The target is a PTS EIIB type-3 domain-containing protein from Microbacterium sp., possibly just one domain of it, and the binder is a nanobody. All structures here are predicted, and the effect of each change is calculated from them rather than measured.

Target sequence: MRILVICGAGASSTFVAQRLRSAAAASGVHVEVAAGTEDTLAGITEPVDIVLVGPHLESEFQRIRTVASAHESIAVLLPPDAFEDRDGSRILQLATAARAASVTE

Starting nanobody: QVQLQESGGGLVQAGGSLRLSCVASGRDFSDDIMVWFRQAPGKERKFVAAILRTETLYAESVKGRFTISRDNAKNTVHLQMNSLKPEDTAVYYCHSEDLRRYPHYWGKGTQVTVSS

The two are predicted to dock like this:
Amino acid sequence: MRILVICGAGASSTFVAQRLRSAAAASGVHVEVAAGTEDTLAGITEPVDIVLVGPHLESEFQRIRTVASAHESIAVLLPPDAFEDRDGSRILQLATAARAASVTE
Amino acid sequence: QVQLQESGGGLVQAGGSLRLSCVASGRDFSDDIMVWFRQAPGKERKFVAAILRTETLYAESVKGRFTISRDNAKNTVHLQMNSLKPEDTAVYYCHSEDLRRYPHYWGKGTQVTVSS
């Protein structure tokens, strides 16, 4: 599963990406995680399954979702308390559930 | 008014060390992500290191050489840079990110030049 995490400048997404990698390793789940910004999303050249969107980008989420759909990617807005998830397990579950829902459609 | 001010840049020979500081003012930054980015001439701004409370992350190119730390009593974040290489030459920017909302803040940058 390929995940792109985006935020305004890329620093918040870097912490989320690291937590996701740690949670995946602990659970035996294979993920490839990149961190970036909205510009990273616009310029992707490889398939991305899930785009995780930082909570501070809520007002931009519908536009981000449209761009993600053009790349056949599923956008998920992270909840406002996403950074309380220190081991990344809840964020990983959000990504996994979103991927599973799209496959059953 | 929120301000971030970097200091500690300069000219140093390869293999040398520098310690950068960033003083934040205008509010308490203890719960922010504090970040160092760098930008070499003609290149995009790149992530160097970040600290959230006690958790740290580093770009692969600086792991083992650079250490980020923070002193919340002084609202200050530091970047200790050891074993410097010419490729570390850049303007180093301090950046803060509130976990839930904008605005996020940038310093004006401090020049680091590593000569061979």
């Amino acid at each position: 599963m390929r995940i792109l995490v985006i935020c305004g400048a890329g620093a918040s997404s870097t912490f989320v990406a690291q937590r996701l990698r740690s949670a995946a390793a602990a659970s035996g789940v294979h993920v490839e995680v990149a961190a970036g910004t909205e510009d990273t999303l616009a310029g992707i050249t490889e398939p991305v399954d899930i785009v995780l969107v930082g909570p501070h980008l809520e007002s931009e989420f519908q536009r981000i979702r449209t761009v993600a759909s053009a790349h056949e990617s599923i956008a998920v807005l992270l909840p406002p308390d996403a950074f309380e998830d220190r081991d990344g397990s809840r964020i990983l579950q959000l990504a996994t559930a979103a991927r599973a829902a799209s496959v059953t459609e | 008014q929120v301000q971030l001010q970097e200091s500690g840049g300069g000219l140093v020979q390869a293999g040398g060390s520098l310690r950068l500081s960033c003083v934040a003012s205008g509010r308490d930054f203890s719960d922010d992500i504090m970040v160092w980015f760098r930008q070499a001439p003609g290149k995009e701004r790149k992530f160097v290191a970040a600290i959230l409370r006690t958790e740290t992350l580093y770009a692969e190119s600086v792991k083992g050489r650079f250490t980020i730390s923070r002193d919340n009593a002084k609202n200050t974040v530091h970047l200790q840079m050891n074993s410097l290489k010419p490729e570390d030459t850049a303007v180093y920017y301090c950046h803060s990110e509130d976990l839930r909302r904008y605005p996020h803040y940038w310093g004006k940058g401090t020049q680091v030049t590593v000569s061979s």

Residues are numbered consecutively along each chain, not by an antibody scheme.

The starting design sits against the target's helical residues A11, S12, T14, F15 and R19. From the binder's CDR1, I33 touches S12 and F15, and V35 touches A11. In CDR2, A50, L52, E55 and L57 gather around the target's F15, with E55 also forming a salt bridge to R19. In CDR3, E97 hydrogen-bonds to the target's S12, while L99, R100, Y102 and H104 reach its F83, P80, L57 and H56.

Changes are always in the binder. Each design is made from, and compared with, the current lead, initially the starting design.

## Design 1: position 97

Problem: What happens with E to Y at position 97, in CDR3?

Solution: Predicted affinity falls steeply. E97 lies against the target's A11 and hydrogen-bonds to both the side chain and backbone of S12. With tyrosine, the binder cannot be placed reliably, perhaps because a bulky ring cannot stand in for that carboxylate.

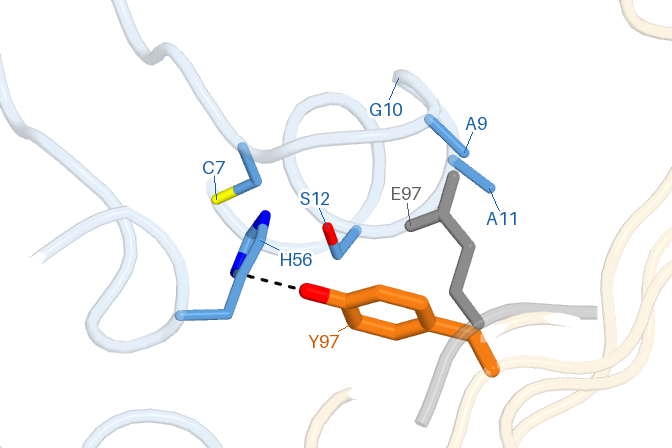
E to Y at position 97 near target A11, S12 and H56, with the old side chain gray, the new one orange and target residues blue. Here and below, any dashes link polar atoms that lie close in one sampled model; the discussion ignores those that don't recur across predictions.

## Design 2: position 97

Problem: How does E to I at position 97 fare?

Solution: It is predicted to impair binding. Isoleucine has no polar group to take over the hydrogen bonds to the target's S12, a likely cause, though the complex is too uncertain to inspect.

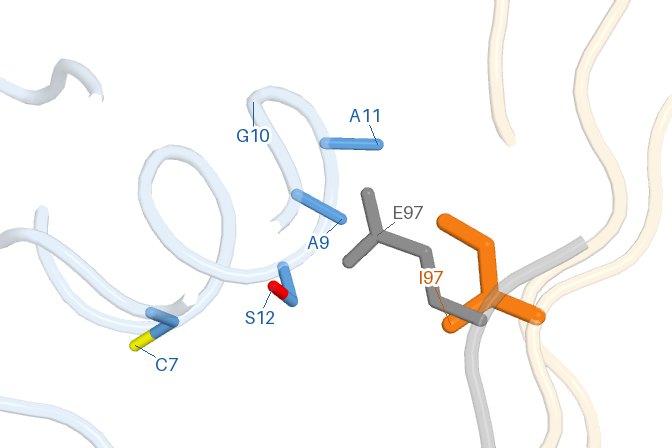
E to I at position 97 beside target G10, A11 and S12.

## Design 3: positions 57, 101 and 102

Problem: What follows from L to D at position 57 in CDR2, with R to K at 101 and Y to F at 102 in CDR3?

Solution: The calculation disfavors the set. In the current lead, L57 rests on the target's T14 and F15, R101 grazes its H56, and Y102 meets its H56 and L57. No dependable binding arrangement emerges, and no single change can be blamed.

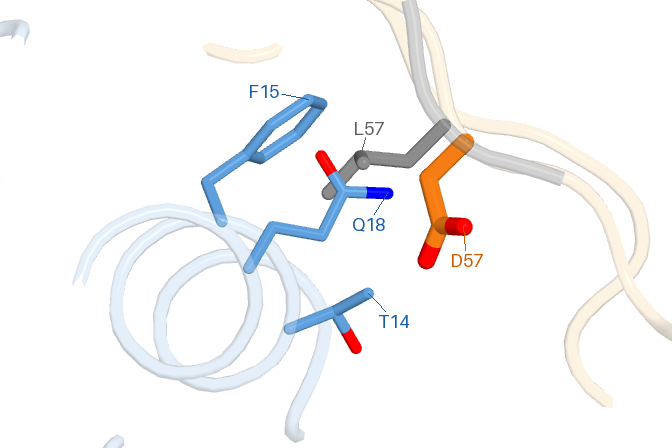
L to D at position 57 with target T14, F15 and Q18.

## Design 4: positions 57, 97 and 102

Problem: What about L to T at position 57, E to L at 97 and Y to N at 102?

Solution: Together they are predicted to be very harmful, and the binder's placement is unresolved. Leucine cannot make the hydrogen bonds from E97 to the target's S12, which might be explanation enough, so this says little about the other changes.

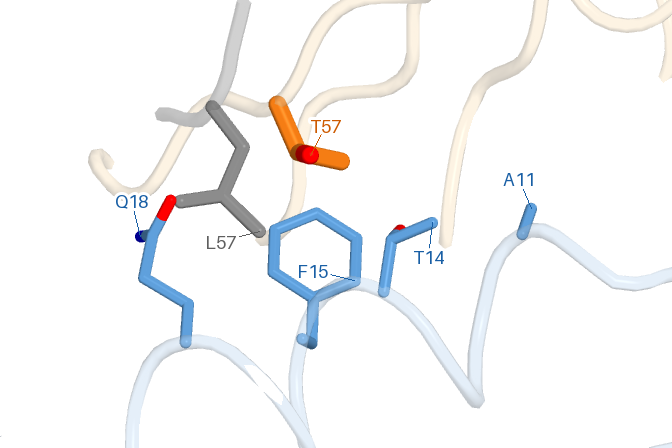
L to T at position 57 near target A11, T14, F15 and Q18.

## Design 5: positions 52, 57 and 102

Problem: How does the binder respond to L to I at position 52, L to G at 57 and Y to P at 102?

Solution: Predicted affinity falls. Both leucines cover the target's F15, and L52 also reaches F83. Glycine removes a side chain from that cover and proline constrains the CDR3 backbone, but without a trustworthy complex the cause stays open.

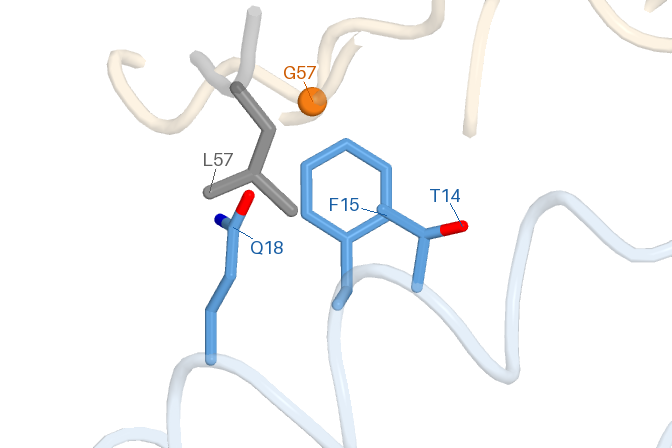
L to G at position 57 alongside target T14, F15 and Q18.

## Design 6: position 97

Problem: What does E to R at position 97 do?

Solution: The calculation strongly disfavors it and finds no convincing placement. Arginine is longer, positive and a hydrogen-bond donor, so it probably cannot replace the acceptor that glutamate offers the target's S12.

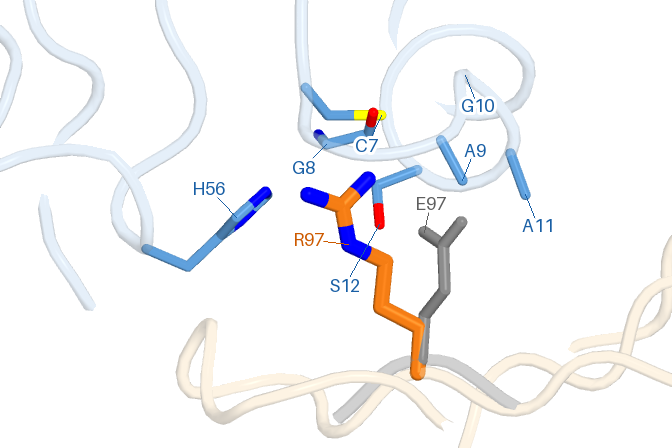
E to R at position 97, overlaid on the earlier design's pose, near target A11, S12 and H56.

## Design 7: positions 52, 57 and 102

Problem: What comes of L to F at position 52, L to I at 57 and Y to F at 102?

Solution: The combination is predicted to impair binding. The side chains facing the target's F15 remain hydrophobic but change shape, and position 102 loses its hydroxyl. The modelled complex is too doubtful to show which matters.

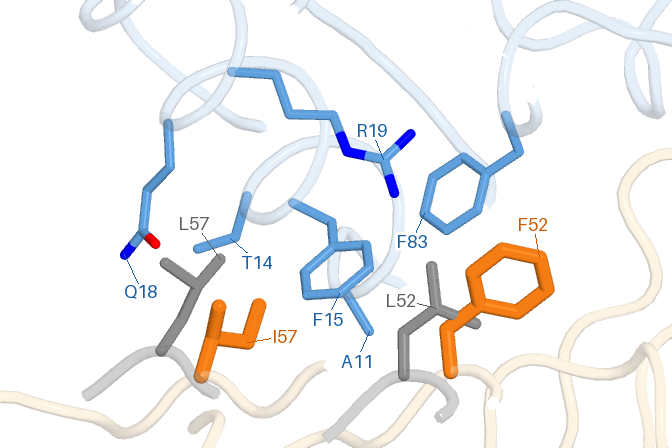
L to I at position 57 and L to F at position 52, with target T14, F15 and F83.

## Design 8: position 97

Problem: What is the effect of E to D at position 97?

Solution: It is predicted to be harmful, again with no reliable placement. Aspartate keeps the charge but is one carbon shorter, suggesting that bonding to the target's S12 takes glutamate's reach as well as its carboxylate.

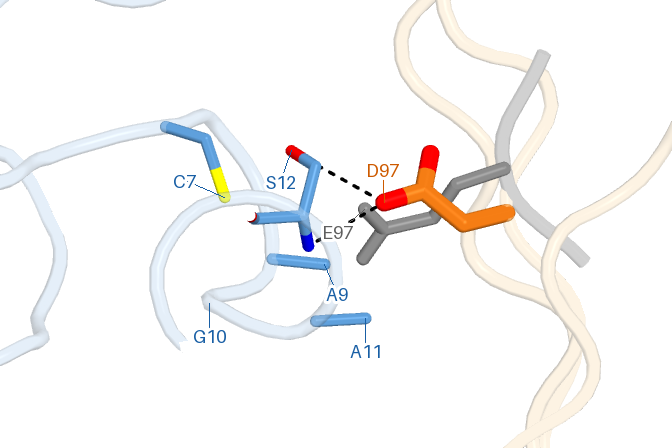
E to D at position 97 next to target G10, A11 and S12.

## Design 9: position 51

Problem: How does I to V at position 51, in CDR2, turn out?

Solution: Predicted affinity rises, and this design becomes the current lead. Both residues only brush the target's F15, so the contacts do not explain the gain.

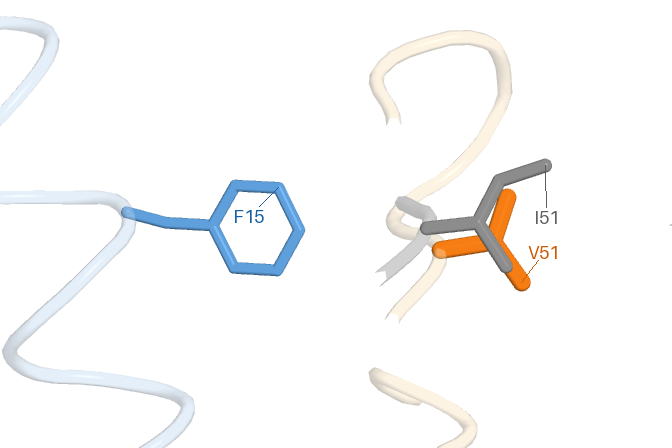
I to V at position 51 with target F15.

## Design 10: positions 35, 57 and 102

Problem: What results from V to A at position 35 in CDR1, L to T at 57 and Y to G at 102?

Solution: The set is predicted to improve binding greatly, and all three changes join V51 in the current lead. T57 keeps leucine's contacts with the target's T14 and F15, adds Q18, and hydrogen-bonds to T14. A35 only skims the target's A11, while the binder's framework residues F37 and F47 now settle against it, F47 also meeting T14.

G102 has no lasting contact with the target, and E97 loses its bond to the S12 backbone. Smaller side chains may let the framework sit closer, but this design alone cannot divide the credit.

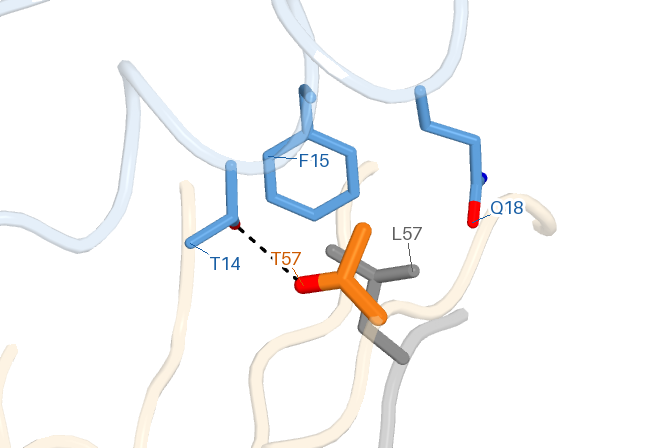
L to T at position 57 facing target T14, F15 and Q18.

## Design 11: position 57

Problem: What happens with T to L at position 57?

Solution: Predicted affinity drops sharply. Leucine still touches the target's T14, F15 and Q18 but cannot hydrogen-bond to T14. The binder's F47 leaves A11, and its T56 loses a backbone hydrogen bond to Q18. E97 regains its bond to the S12 backbone, which does not compensate. This lone change shows that T57 matters in the current lead, probably through its compact shape and hydroxyl.

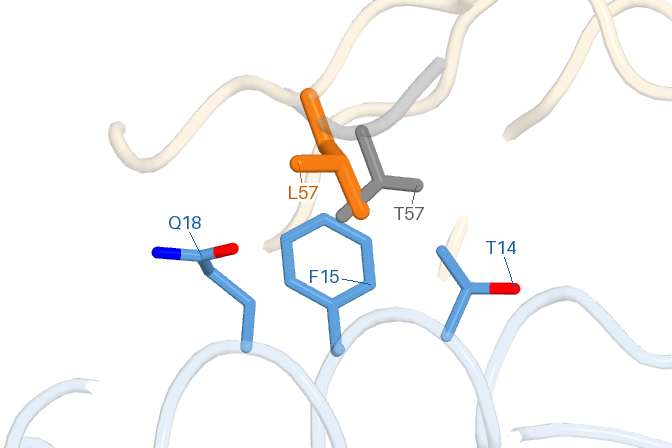
T to L at position 57 against target T14, F15 and Q18.

## Design 12: position 56

Problem: Does T to H at position 56, in CDR2, make a difference?

Solution: It is predicted to be harmless but no real help, so the current lead keeps T56. This residue bonds to the target's Q18 through its backbone, and histidine does the same, which likely explains the tolerance.

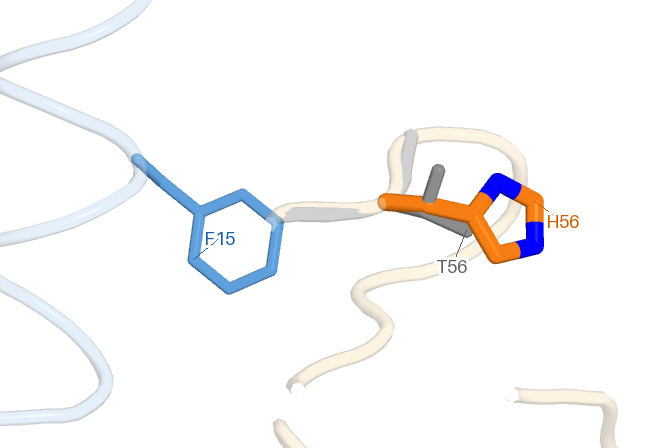
T to H at position 56, shown with target F15.

## Design 13: positions 51, 53 and 57

Problem: How do V to I at position 51, R to G at 53 and T to L at 57 act together?

Solution: They are strongly disfavored by the calculation. Glycine removes a positive charge near the target's R86, in principle easing repulsion, and I51 still only grazes F15. But leucine again forfeits the hydrogen bond to T14, and the F47 contact with A11 and T56 bond to Q18 go too. These losses echo design 11 and could mask any benefit at position 53.

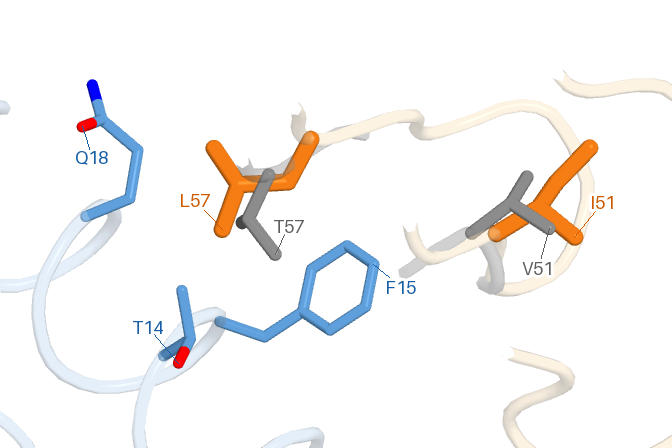
T to L at position 57 and V to I at position 51, with target T14, F15 and Q18.

## Design 14: positions 55, 56 and 57

Problem: What follows from E to F at position 55, T to H at 56 and T to W at 57?

Solution: A large loss of affinity is predicted. F55 lies against the target's F15, R19 and R86, but lacks glutamate's salt bridge to R19 and hydrogen bond to Q18. W57 bonds to the A11 backbone instead of T14, and the backbone bond to Q18 passes from binder position 56 to Y58. The binder's I33 and A50 lose F15, and F37 loses A9, suggesting that the large rings displace the interface.

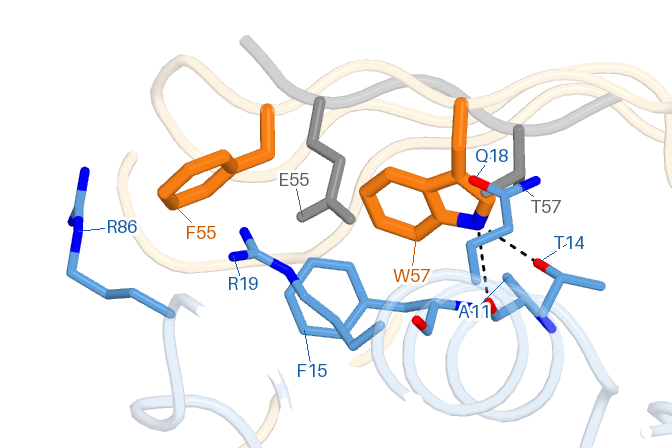
T to W at position 57 and E to F at position 55, among target T14, F15, Q18 and R19.

## Design 15: positions 33, 55 and 57

Problem: What about I to L at position 33, E to D at 55 and T to Y at 57?

Solution: These are predicted to impair binding severely. L33 adds a contact with the target's A11, and D55 forms salt bridges to both R19 and R86, though it drops the bond to Q18. Y57 does not bond to T14, its hydroxyl presumably being too far out. The binder's F37, F47 and T56 lose their holds on A9, A11 and Q18, respectively. An extra salt bridge is no guarantee of a better prediction.

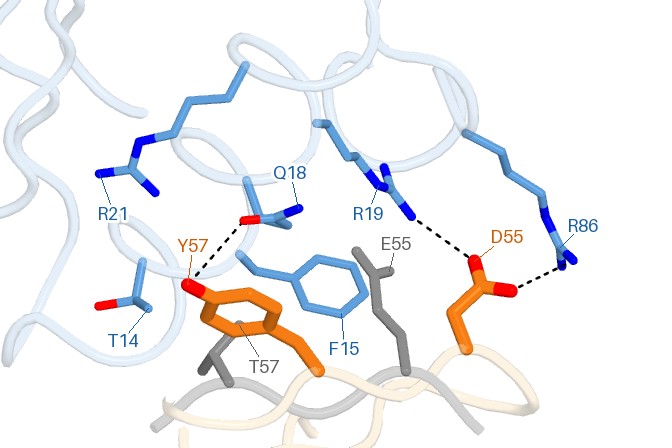
T to Y at position 57 and E to D at position 55, near target T14, Q18, R19 and R86.

## Design 16: positions 50, 55 and 97

Problem: How does a design fare with A to I at position 50, E to D at 55 and E to S at 97?

Solution: The calculation weighs heavily against it and yields no credible complex. It adds bulk beside the target's F15 and shortens the residues that reach R19 and S12. Any of these could contribute.

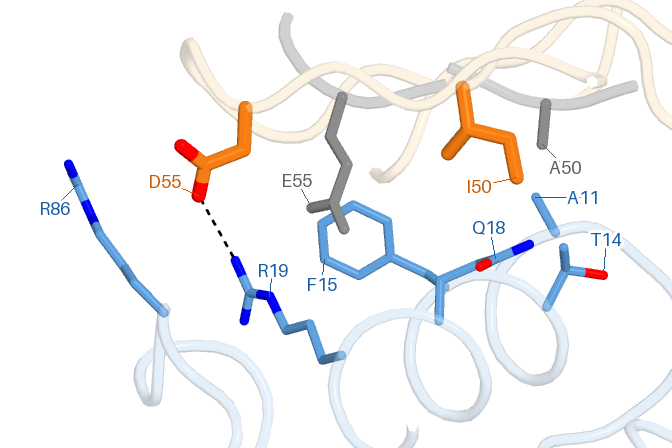
E to D at position 55 and A to I at position 50, with target F15, Q18 and R19.

## Design 17: position 55

Problem: What does E to I at position 55 do?

Solution: Predicted affinity falls a long way. Isoleucine still touches the target's F15, but the salt bridge to R19 and hydrogen bond to Q18 vanish. With nothing else changed, those polar links appear to be glutamate's main contribution.

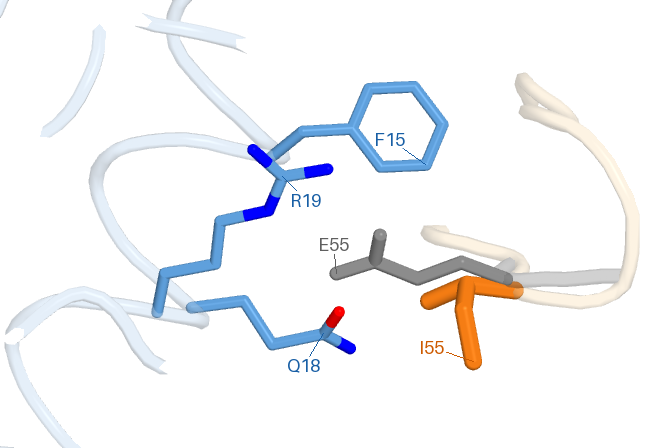
E to I at position 55 beside target F15, Q18 and R19.

## Design 18: position 50

Problem: What is the effect of A to L at position 50?

Solution: It is predicted to be very harmful. Leucine touches more of the target, adding A11 and T14 to F15. Yet the binder's T57 switches its hydrogen bond from T14 to Q18, T56 loses its own bond to Q18, and F47 leaves A11. The larger side chain seems to wedge its neighbors out of place.

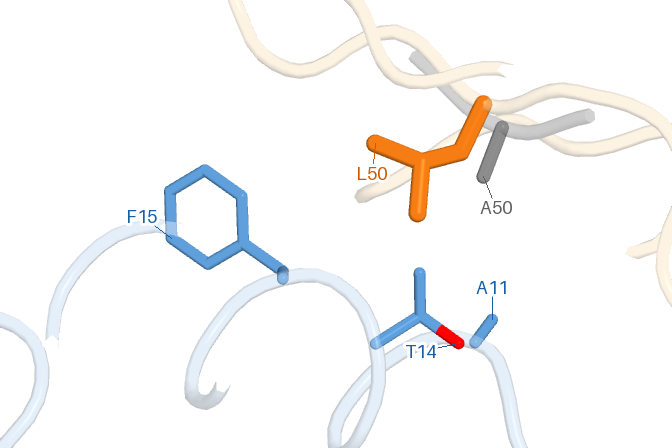
A to L at position 50 near target A11, T14 and F15.

## The overall lead

Design 10 is the best overall, carrying V to A at position 35, I to V at 51, L to T at 57 and Y to G at 102. Its predicted binding is far better than the starting design's, with moderate confidence in the modelled interface.

Final nanobody: QVQLQESGGGLVQAGGSLRLSCVASGRDFSDDIMAWFRQAPGKERKFVAAVLRTETTYAESVKGRFTISRDNAKNTVHLQMNSLKPEDTAVYYCHSEDLRRGPHYWGKGTQVTVSS

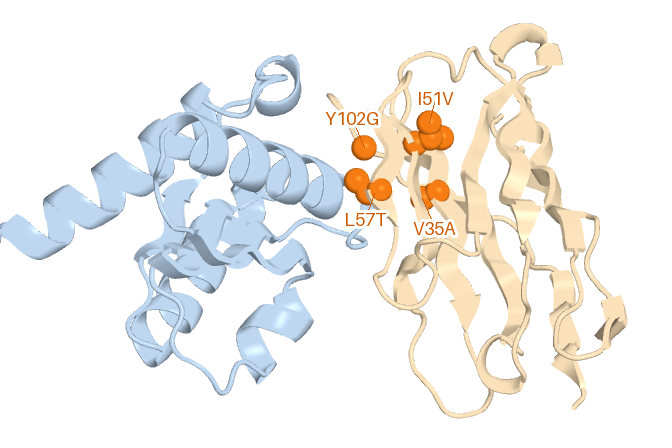
The final complex, with the target pale blue, the binder pale orange and side chains that differ from the start as orange spheres.

## What this target wants

The predictions favor a close hydrophobic fit with well-placed polar links. The binder's I33, A50, L52, E55 and T57 surround the target's F15, while F37, F47, H95 and W106 cover the patch formed by A9, A11 and T14.

Single changes give the firmest guidance. The calculation favors threonine at binder position 57 to bond with the target's T14, glutamate at 55 for Q18 and R19, glutamate at 97 for S12, a small alanine at 50, and valine over isoleucine at 51. Position 56 bonds through its backbone and tolerates histidine. A35 and G102 are supported only as part of a group.

The predictions argue against bulk at binder positions 50 and 57, hydrophobic replacements at 55, and every substitute tried at 97. Added contacts are not expected to help when they cost the hydrogen bonds to the target's T14 and Q18 or pull the framework away from A11.